Scientist: The target is a gammaproteobacterial 5-formyltetrahydrofolate cyclo-ligase: MTASERKEEQRRELIRRRLALDEGQRERADAAISGAVRRLVDELDFGIIAGFVAHRGEPDLSAALSWLDEEDRAVLLPVVRDLDMHFRRWRPDAAMKANRFGIPEPVGSEGFAPAQIDLVLMPLVGFAADGARLGMGAGFYDRAFAFRHGRPDDLPRLVGVAYAVQEAESLPVDDWDVPLDGIITEQGLRWFE

The starting nanobody, numbered sequentially, is: EVQLQASGGGFVQPGGSLRLSCAASGSIFSAKIMGWFRQAPGKEREFVSAIYRSWGGFSYYADSVKGRFTISRDNSKNTVYLQMNSLRAEDTATYYCAPGYGVDDVSDYIYWGQGTQVTVSS

Predicted structure:
């Protein structure tokens, strides 16, 4: 089995675990995750935060992101063009349009460069204790934040957001993969070395 | 446990209108996406429309219903509505609602209630 085939098998299993959570588990986990996000942003006084719209059973950040906007923080969502990822300001009343993946994106609002962001909340399929992450395989975050490679203390902070069941014992890592600085689950925030 | 009740179906002439509703009841329920699907006899269940709980109620429509159907949501009542205008014979089906984590893929929806029959005939 090739390395690519092993990654795809791991994706399927981790997505299955994520989708197996019942609604009560998800609701409680999403609330805990939202609380951890709000606490992280408040404690470190981050001003510009990129989130995401939940897709295929990912944690729902909408409550946390709305709260951050009410607290006068700049909240951003991804905008995809071809293979590139950009970021635009989002507010609860923002005009939105689905991209080619069916994911809503803000339209007409202010754009921000990746280097301007203080905190990036990243979706993922799986993560490991060493900070490895497994995404959907399109590499959007890896390309957008490649400048962070080799600069572990720089901004933006790259923090994955996932359910605890998405932790794997190990994950394959490629040279171009941008590692996580930390992870938020319903069990709280964990920073990686 | 979450229970889903779709209602508002009935008989209508072509060009007519119906409003379907889908109420969630039971235990804790917080669906990120609520979808409407339909199934005609002998056919597979097909996507009709979906709406986010958040994100301004961002909504999706199958091409066959765009411009004729409008989905809406009242989060305080855990209820989703489907306003169906300009109904056609091909809209005849049992309509189902479900909470889900995707948009138009049946496999991304996790609970299915009883459907409500919509019959459009001259």
């Amino acid at each position: 089995m090739t390395a690519s085939e092993r990654k795809e098998e791991q994706r399927r299993e981790l997505i299955r675990r994520r989708l197996a959570l019942d609604e009560g588990q998800r609701e409680r986990a999403d609330a805990a995750i939202s609380g951890a996000v709000r606490r992280l942003v408040d404690e470190l006084d981050f001003g510009i935060i990129a989130g995401f719209v939940a897709h295929r059973g990912e944690p729902d950040l909408s409550a946390a992101l709305s709260w951050l906007d009410e607290e006068d923080r700049a909240v951003l969502l991804p905008v995809v063009r071809d293979l590139d990822m950009h970021f635009r300001r989002w507010r609860p009343d923002a005009a939105m349009k689905a991209n080619r993946f069916g994911i809503p994106e803000p339209v007409g609002s202010e754009g921000f460069a990746p280097a301007q962001i203080d905190l990036v909340l990243m979706p993922l399929v799986g993560f490991a204790a060493d900070g490895a992450r497994l995404g959907m395989g399109a590499g959007f975050y890896d390309r957008a934040f490649a400048f962070r490679h080799g600069r572990p203390d720089d901004l933006p902070r790259l923090v994955g957001v996932a359910y605890a069941v998405q932790e794997a014992e190990s994950l394959p890592v490629d040279d171009w993969d941008v590692p996580l600085d930390g992870i938020i689950t319903e069990q709280g925030l964990r920073w990686f070395e | 446990e979450v229970q889903l009740q779709a209602s508002g179906g009935g008989f209508v002439q072509p060009g007519g209108s119906l409003r379907l509703s889908c109420a969630a009841s039971g235990s804790i329920f917080s669906a990120k996406i609520m979808g409407w699907f339909r199934q005609a006899p002998g056919k597979e269940r097909e996507f009709v429309s979906a709406i986010y709980r958040s994100w301004g109620g961002f909504s999706y429509y199958a091409d066959s219903v765009k411009g004729r159907f409008t989905i809406s949501r009242d989060n305080s009542k855990n209820t989703v509505y489907l306003q169906m205008n300009s109904l056609r014979a091909e809209d005849t089906a049992t309509y189902y609602c479900a909470p889900g984590y995707g948009v138009d893929d049946v496999s991304d929806y996790i609970y299915w209630g009883q459907g409500t029959q919509v019959t459009v005939s001259s």

Colleague: All structures and binding effects here are computed predictions, with no experimental measurements behind them.

Scientist: What happens when the nanobody takes Ile28 to Met, Ser54 to Thr and Tyr101 to Ile?

Colleague: That trial is predicted to destabilize the complex. In CDR3, Tyr101 hydrogen-bonds to the target's Glu23 and Arg26, which isoleucine's side chain cannot do. Ser54, in CDR2, hydrogen-bonds to target Ser62, while Ile28 has no stable contact. The variant's placement is uncertain, so the starting design remains our template.

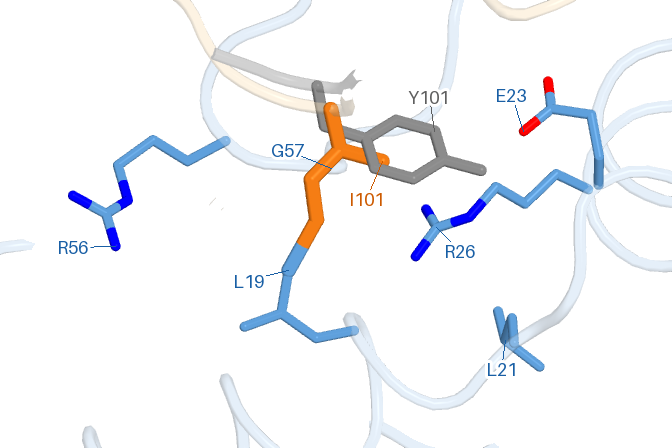
Tyr101 to Ile near target Glu23 and Arg26, with the old side chain gray, the new one orange and target residues blue. The close-ups each come from a single predicted structure, whose polar contacts are dashed; the text follows the consensus of the predictions, so the two can differ.

Scientist: What about Ile28 to Lys, Ser30 to Arg and Trp55 to Tyr?

Colleague: Together they are predicted to be severely damaging. Ser30 rests against target Glu27, and CDR2's Trp55 against target Val53, Ser62, Leu65, Leu77 and Trp90. Tyrosine may cover that largely hydrophobic patch less well, though no reliable model shows it.

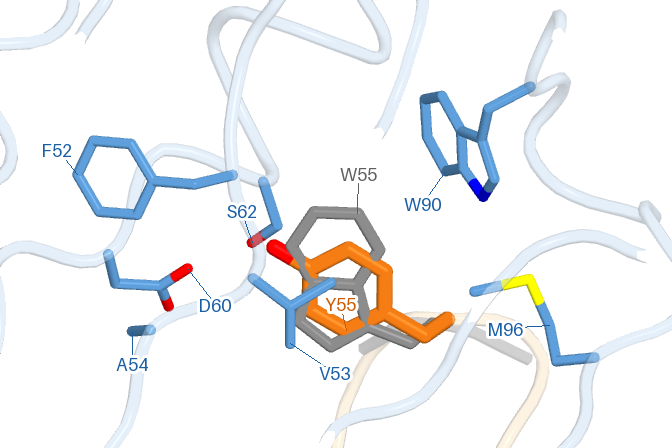
Trp55 to Tyr beside target Val53, Ser62 and Trp90.

Scientist: And Lys32 to Ser, Ile33 to Ala and Ser54 to Gly?

Colleague: These are predicted to be damaging, with no clear binding arrangement. The swaps remove Lys32's salt bridge to target Asp30 and the hydroxyl that Ser54 offers target Ser62. Ile33 has no lasting target contact.

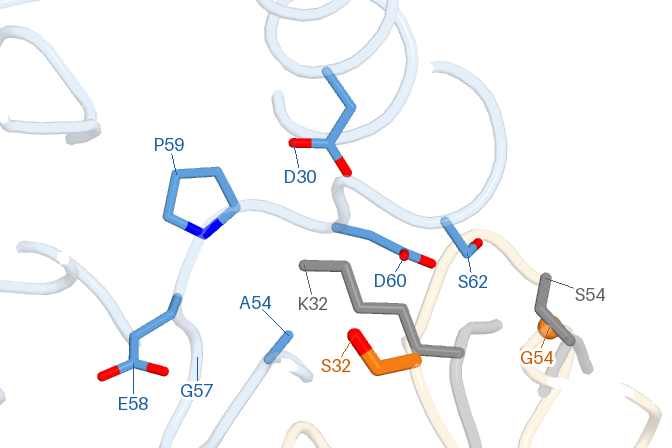
Lys32 to Ser and Ser54 to Gly near target Asp30, Asp60 and Ser62.

Scientist: Suppose we take Phe29 to Lys, Lys32 to Asn and Tyr101 to Pro?

Colleague: The combination is predicted to stabilize the complex greatly, and becomes the template. In CDR1, Asn32 gives up the salt bridge but still touches target Asp60, and removing the positive charge may relieve repulsion from target Arg26. Pro101 loses tyrosine's side-chain hydrogen bonds, yet bonds backbone to backbone with target Gly57 as well as Arg56. Neither residue at position 29 makes steady contact. No single swap can take the credit.

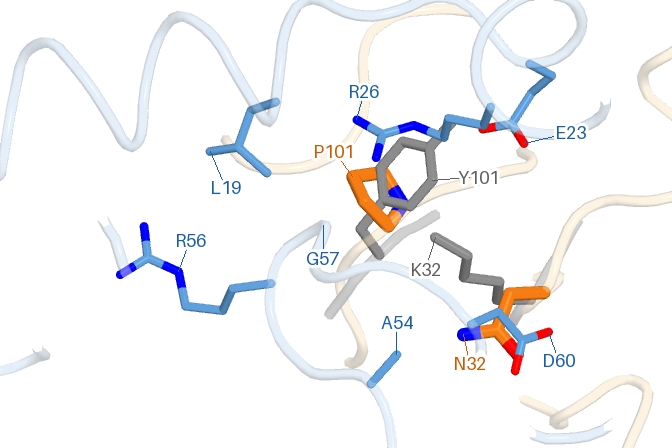
Tyr101 to Pro and Lys32 to Asn near target Arg26, Arg56, Gly57 and Asp60.

Scientist: How do Ala31 to Gly and Pro99 to Leu fare?

Colleague: They are predicted to be highly damaging. Pro99 lies against target Glu23, which Ala31 only grazes. Both swaps allow more backbone freedom and might loosen the loops, but the modelled placement is too uncertain to tell.

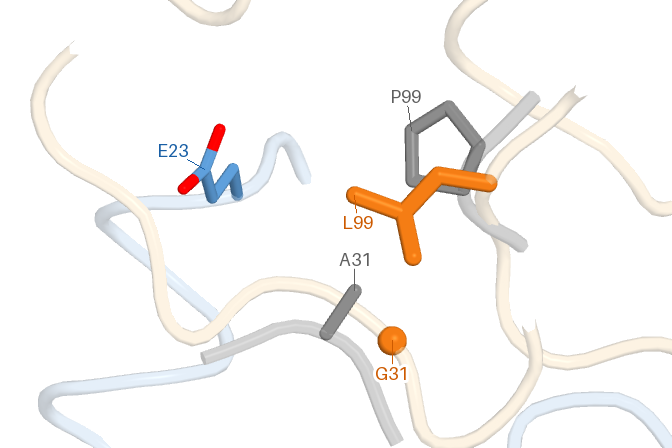
Ala31 to Gly and Pro99 to Leu beside target Glu23.

Scientist: What of Asn32 to Thr, Gly56 to Asn and Pro101 to Tyr?

Colleague: This set is predicted to be advantageous, so it carries forward. Thr32 keeps the contact with target Asp60, and Asn56 brushes target Asp93 as well as Pro92. Tyr101 hydrogen-bonds to target Arg26 again, though the backbone bond to Gly57 goes. Proline was evidently not essential to the earlier gain.

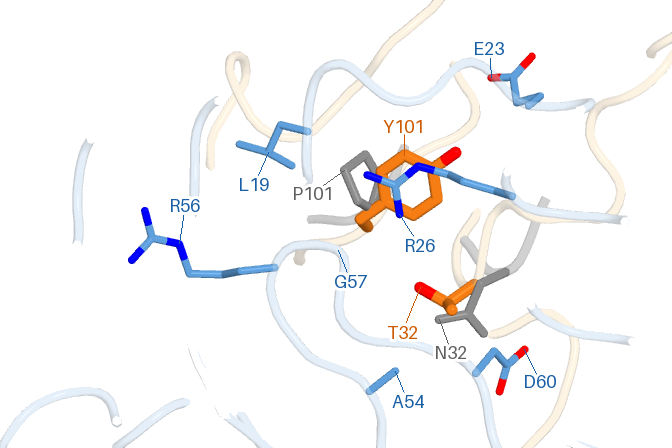
Pro101 to Tyr and Asn32 to Thr near target Arg26, Arg56 and Asp60.

Scientist: Then Asn56 to Met, Tyr101 to Glu and Tyr111 to Lys?

Colleague: Those are predicted to destabilize the complex sharply, leaving no dependable placement. Tyr111 had rested on target Glu23, and Asn56 had only light contacts. Glutamate at 101 could suit target Arg26, but might be repelled by Glu23 nearby.

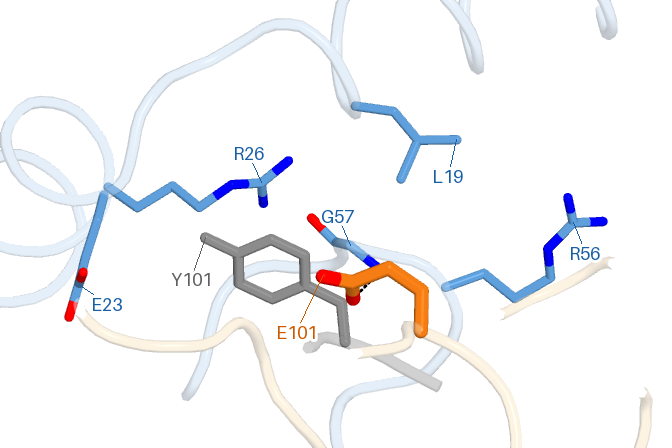
Tyr101 to Glu near target Glu23, Arg26 and Arg56.

Scientist: What comes of Ser27 to Leu, Ile110 to Tyr and Tyr111 to Phe?

Colleague: The trial is predicted to be damaging. Leu27 settles against target Glu23 and Gly24, and Tyr110 adds a hydrogen bond to Glu23. However, Phe111 loses hold of that glutamate, and the nanobody's Ser30 and Thr32 leave target Arg26 and Asp60, respectively. The losses may outweigh the gains.

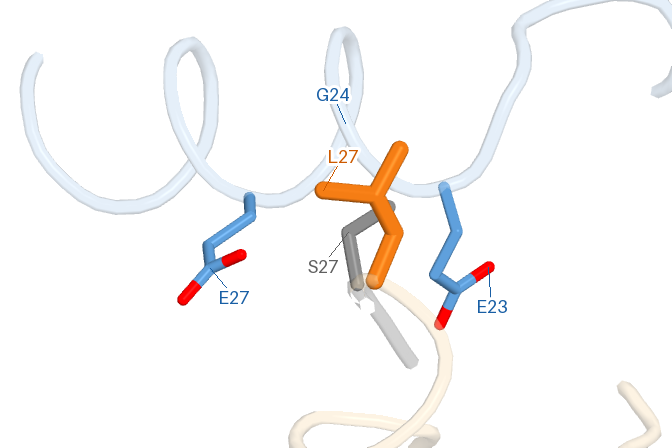
Ser27 to Leu beside target Glu23, Gly24 and Glu27.

Scientist: And Trp55 to Val, Asn56 to Leu and Tyr101 to His?

Colleague: They are predicted to be very damaging. Valine is probably too small to span the target's Val53, Leu77 and Trp90 as tryptophan does. The other swaps alter contacts near target Pro92 and Arg26, and without a trustworthy model their effects stay unclear.

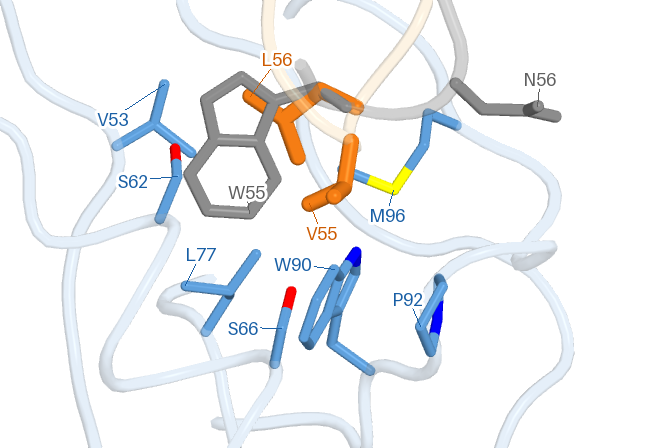
Trp55 to Val and Asn56 to Leu near target Leu77, Trp90 and Pro92.

Scientist: How about Ser54 to Arg with Tyr101 to Gly?

Colleague: That pair is predicted to destabilize the complex substantially. Arg54 keeps the hydrogen bond to target Ser62 and gains a salt bridge to Asp60, but the nanobody's Thr32 loses contact with that aspartate. Gly101 bonds only through its backbone, to target Arg56 and Gly57. Losing tyrosine's packing against target Arg26 may contribute.

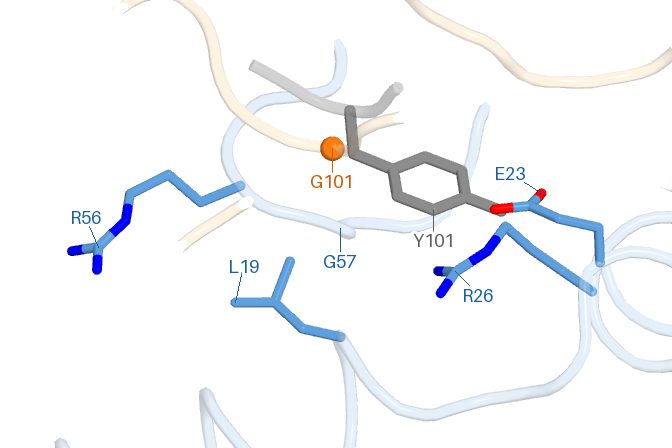
Tyr101 to Gly near target Arg26, Arg56 and Gly57.

Scientist: What do Tyr101 to Arg and Val103 to Leu do?

Colleague: They are predicted to stabilize the complex, and both enter the template. Arg101 forms a salt bridge with target Glu23 while retaining packing on Arg26 and the backbone bond to Arg56. The nanobody's Ser30 also gains a hydrogen bond to Glu23. These plausibly offset the like charge of target Arg26. Leu103 loses valine's faint touch on target Gly102, but could act indirectly.

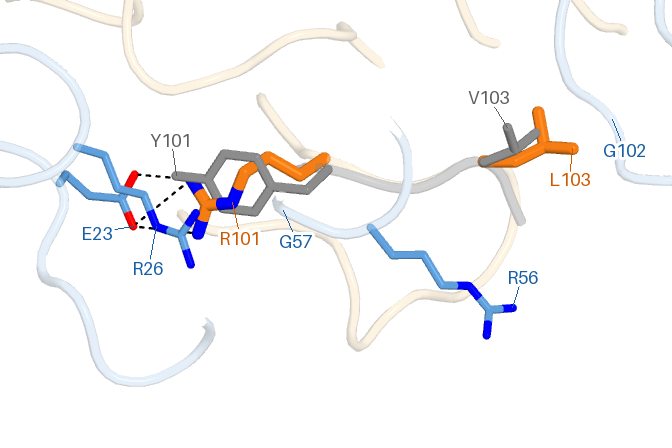
Tyr101 to Arg and Val103 to Leu near target Glu23, Arg26 and Gly102.

Scientist: What if we make Lys29 to Phe and Arg101 to Tyr?

Colleague: Those reversals are predicted to be strongly damaging. Lys29 lies against target Glu27 in this template, a contact phenylalanine lacks. Tyr101 adds packing on target Leu19 but forfeits the salt bridge, and the nanobody's Ser27 and Ser30 lose hydrogen bonds to target Glu27 and Glu23. This acidic stretch seems to favor positive partners.

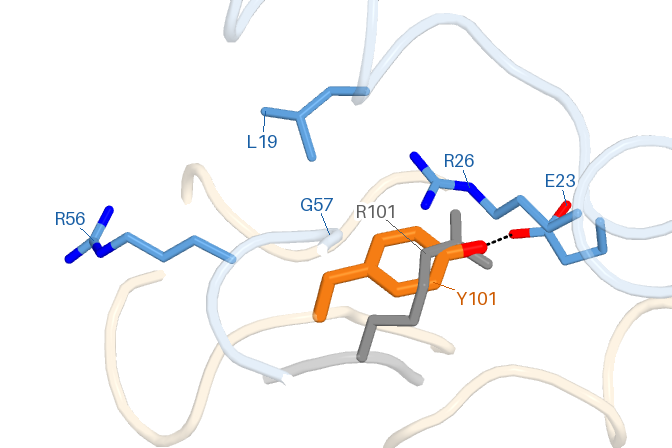
Arg101 to Tyr near target Leu19, Glu23 and Arg26.

Scientist: And Ser54 to Asn, Trp55 to Phe and Arg101 to Tyr?

Colleague: Again, the swaps are predicted to destabilize the complex greatly, and its geometry is unresolved. The salt bridge to target Glu23 is removed, a smaller ring replaces tryptophan, and the partner of target Ser62 changes. Any of these could matter.

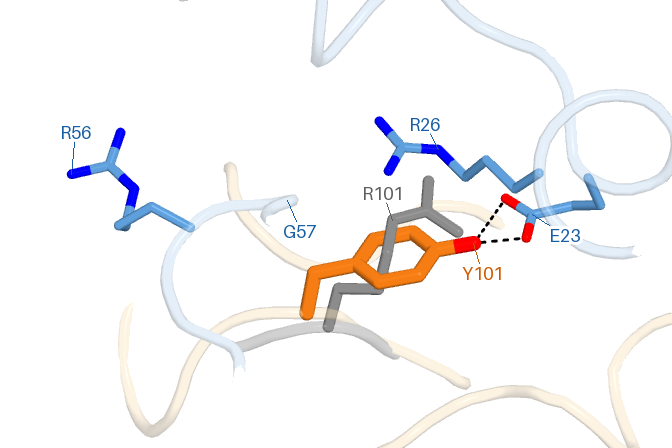
Arg101 to Tyr beside target Glu23, Arg26 and Arg56.

Scientist: What about Lys29 to Arg, Ser54 to Asn and Asn56 to Asp?

Colleague: This trio is predicted to be severely damaging, with no convincing placement. Arg29 preserves the charge that faced target Glu27, whereas Asn54 is bulkier than the serine beside target Ser62. Asn56 sits against target Pro92 and Asp93, so aspartate there might be repelled.

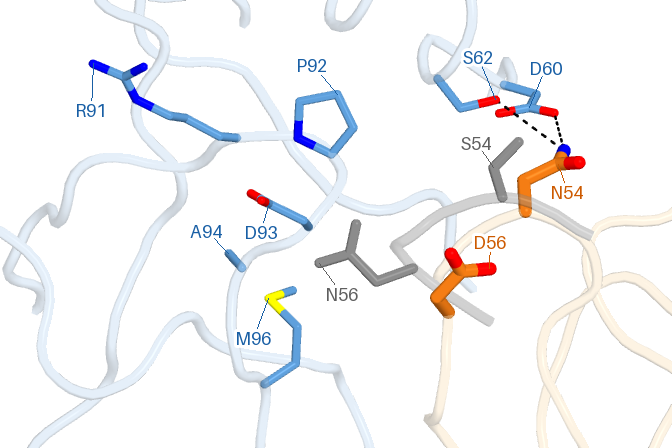
Asn56 to Asp and Ser54 to Asn near target Ser62, Pro92 and Asp93.

Scientist: And Ser54 to Thr, Phe58 to Tyr and Arg101 to Pro?

Colleague: They are predicted to destabilize the complex heavily. Tyr58 keeps phenylalanine's packing and adds a hydrogen bond to target Ala98's backbone. Thr54 hydrogen-bonds to target Asp60 instead of Ser62. Pro101 loses the salt bridge to target Glu23, and the nanobody's Lys29 leaves target Glu27. Proline belonged to an earlier improvement, so its value probably depends on its surroundings and what it replaces.

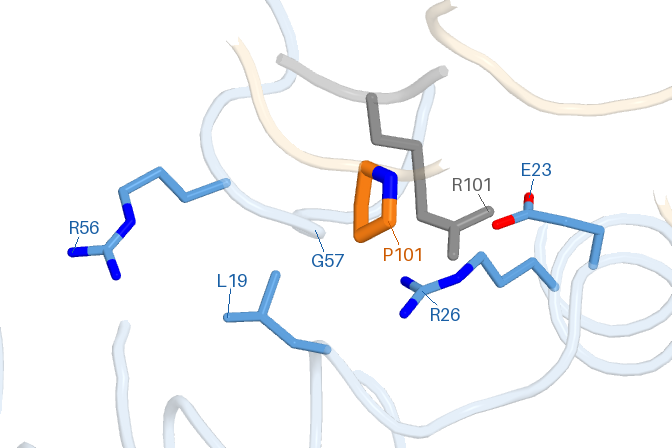
Arg101 to Pro near target Glu23, Arg26 and Gly57.

Scientist: Which design comes out best?

Colleague: The template that gained Arg101 and Leu103, which also carries Lys29, Thr32 and Asn56. It is predicted to be highly advantageous over the start, with a confidently modelled interface: EVQLQASGGGFVQPGGSLRLSCAASGSIKSATIMGWFRQAPGKEREFVSAIYRSWNGFSYYADSVKGRFTISRDNSKNTVYLQMNSLRAEDTATYYCAPGRGLDDVSDYIYWGQGTQVTVSS

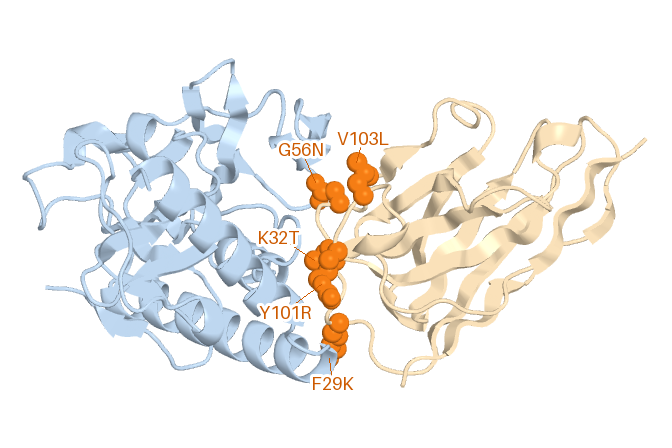
The final complex, with the target pale blue, the nanobody pale orange and side chains differing from the start as orange spheres.

Scientist: So what does this target want from a binder?

Colleague: The predictions favor positive and polar partners for the target's helical Glu23 and Glu27: the nanobody's Arg101, Lys29, Ser27 and Ser30. Position 101 also packs against target Arg26 and bonds to the Arg56 backbone. In CDR2, they favor large aromatics, with Trp55 on the target's Leu77 and Trp90 patch, Tyr52 on Val53 and Pro104, and Phe58 along Met96 to Ala98. Small, neutral polar residues suit the nanobody's positions 32, 54 and 56, facing target Asp60, Ser62 and Asp93, respectively.

They argue against shrinking Trp55, replacing Ser54, placing acids at 56 or 101, or accepting a new bond at the cost of neighboring contacts. Since every trial combines swaps, these preferences remain inferences.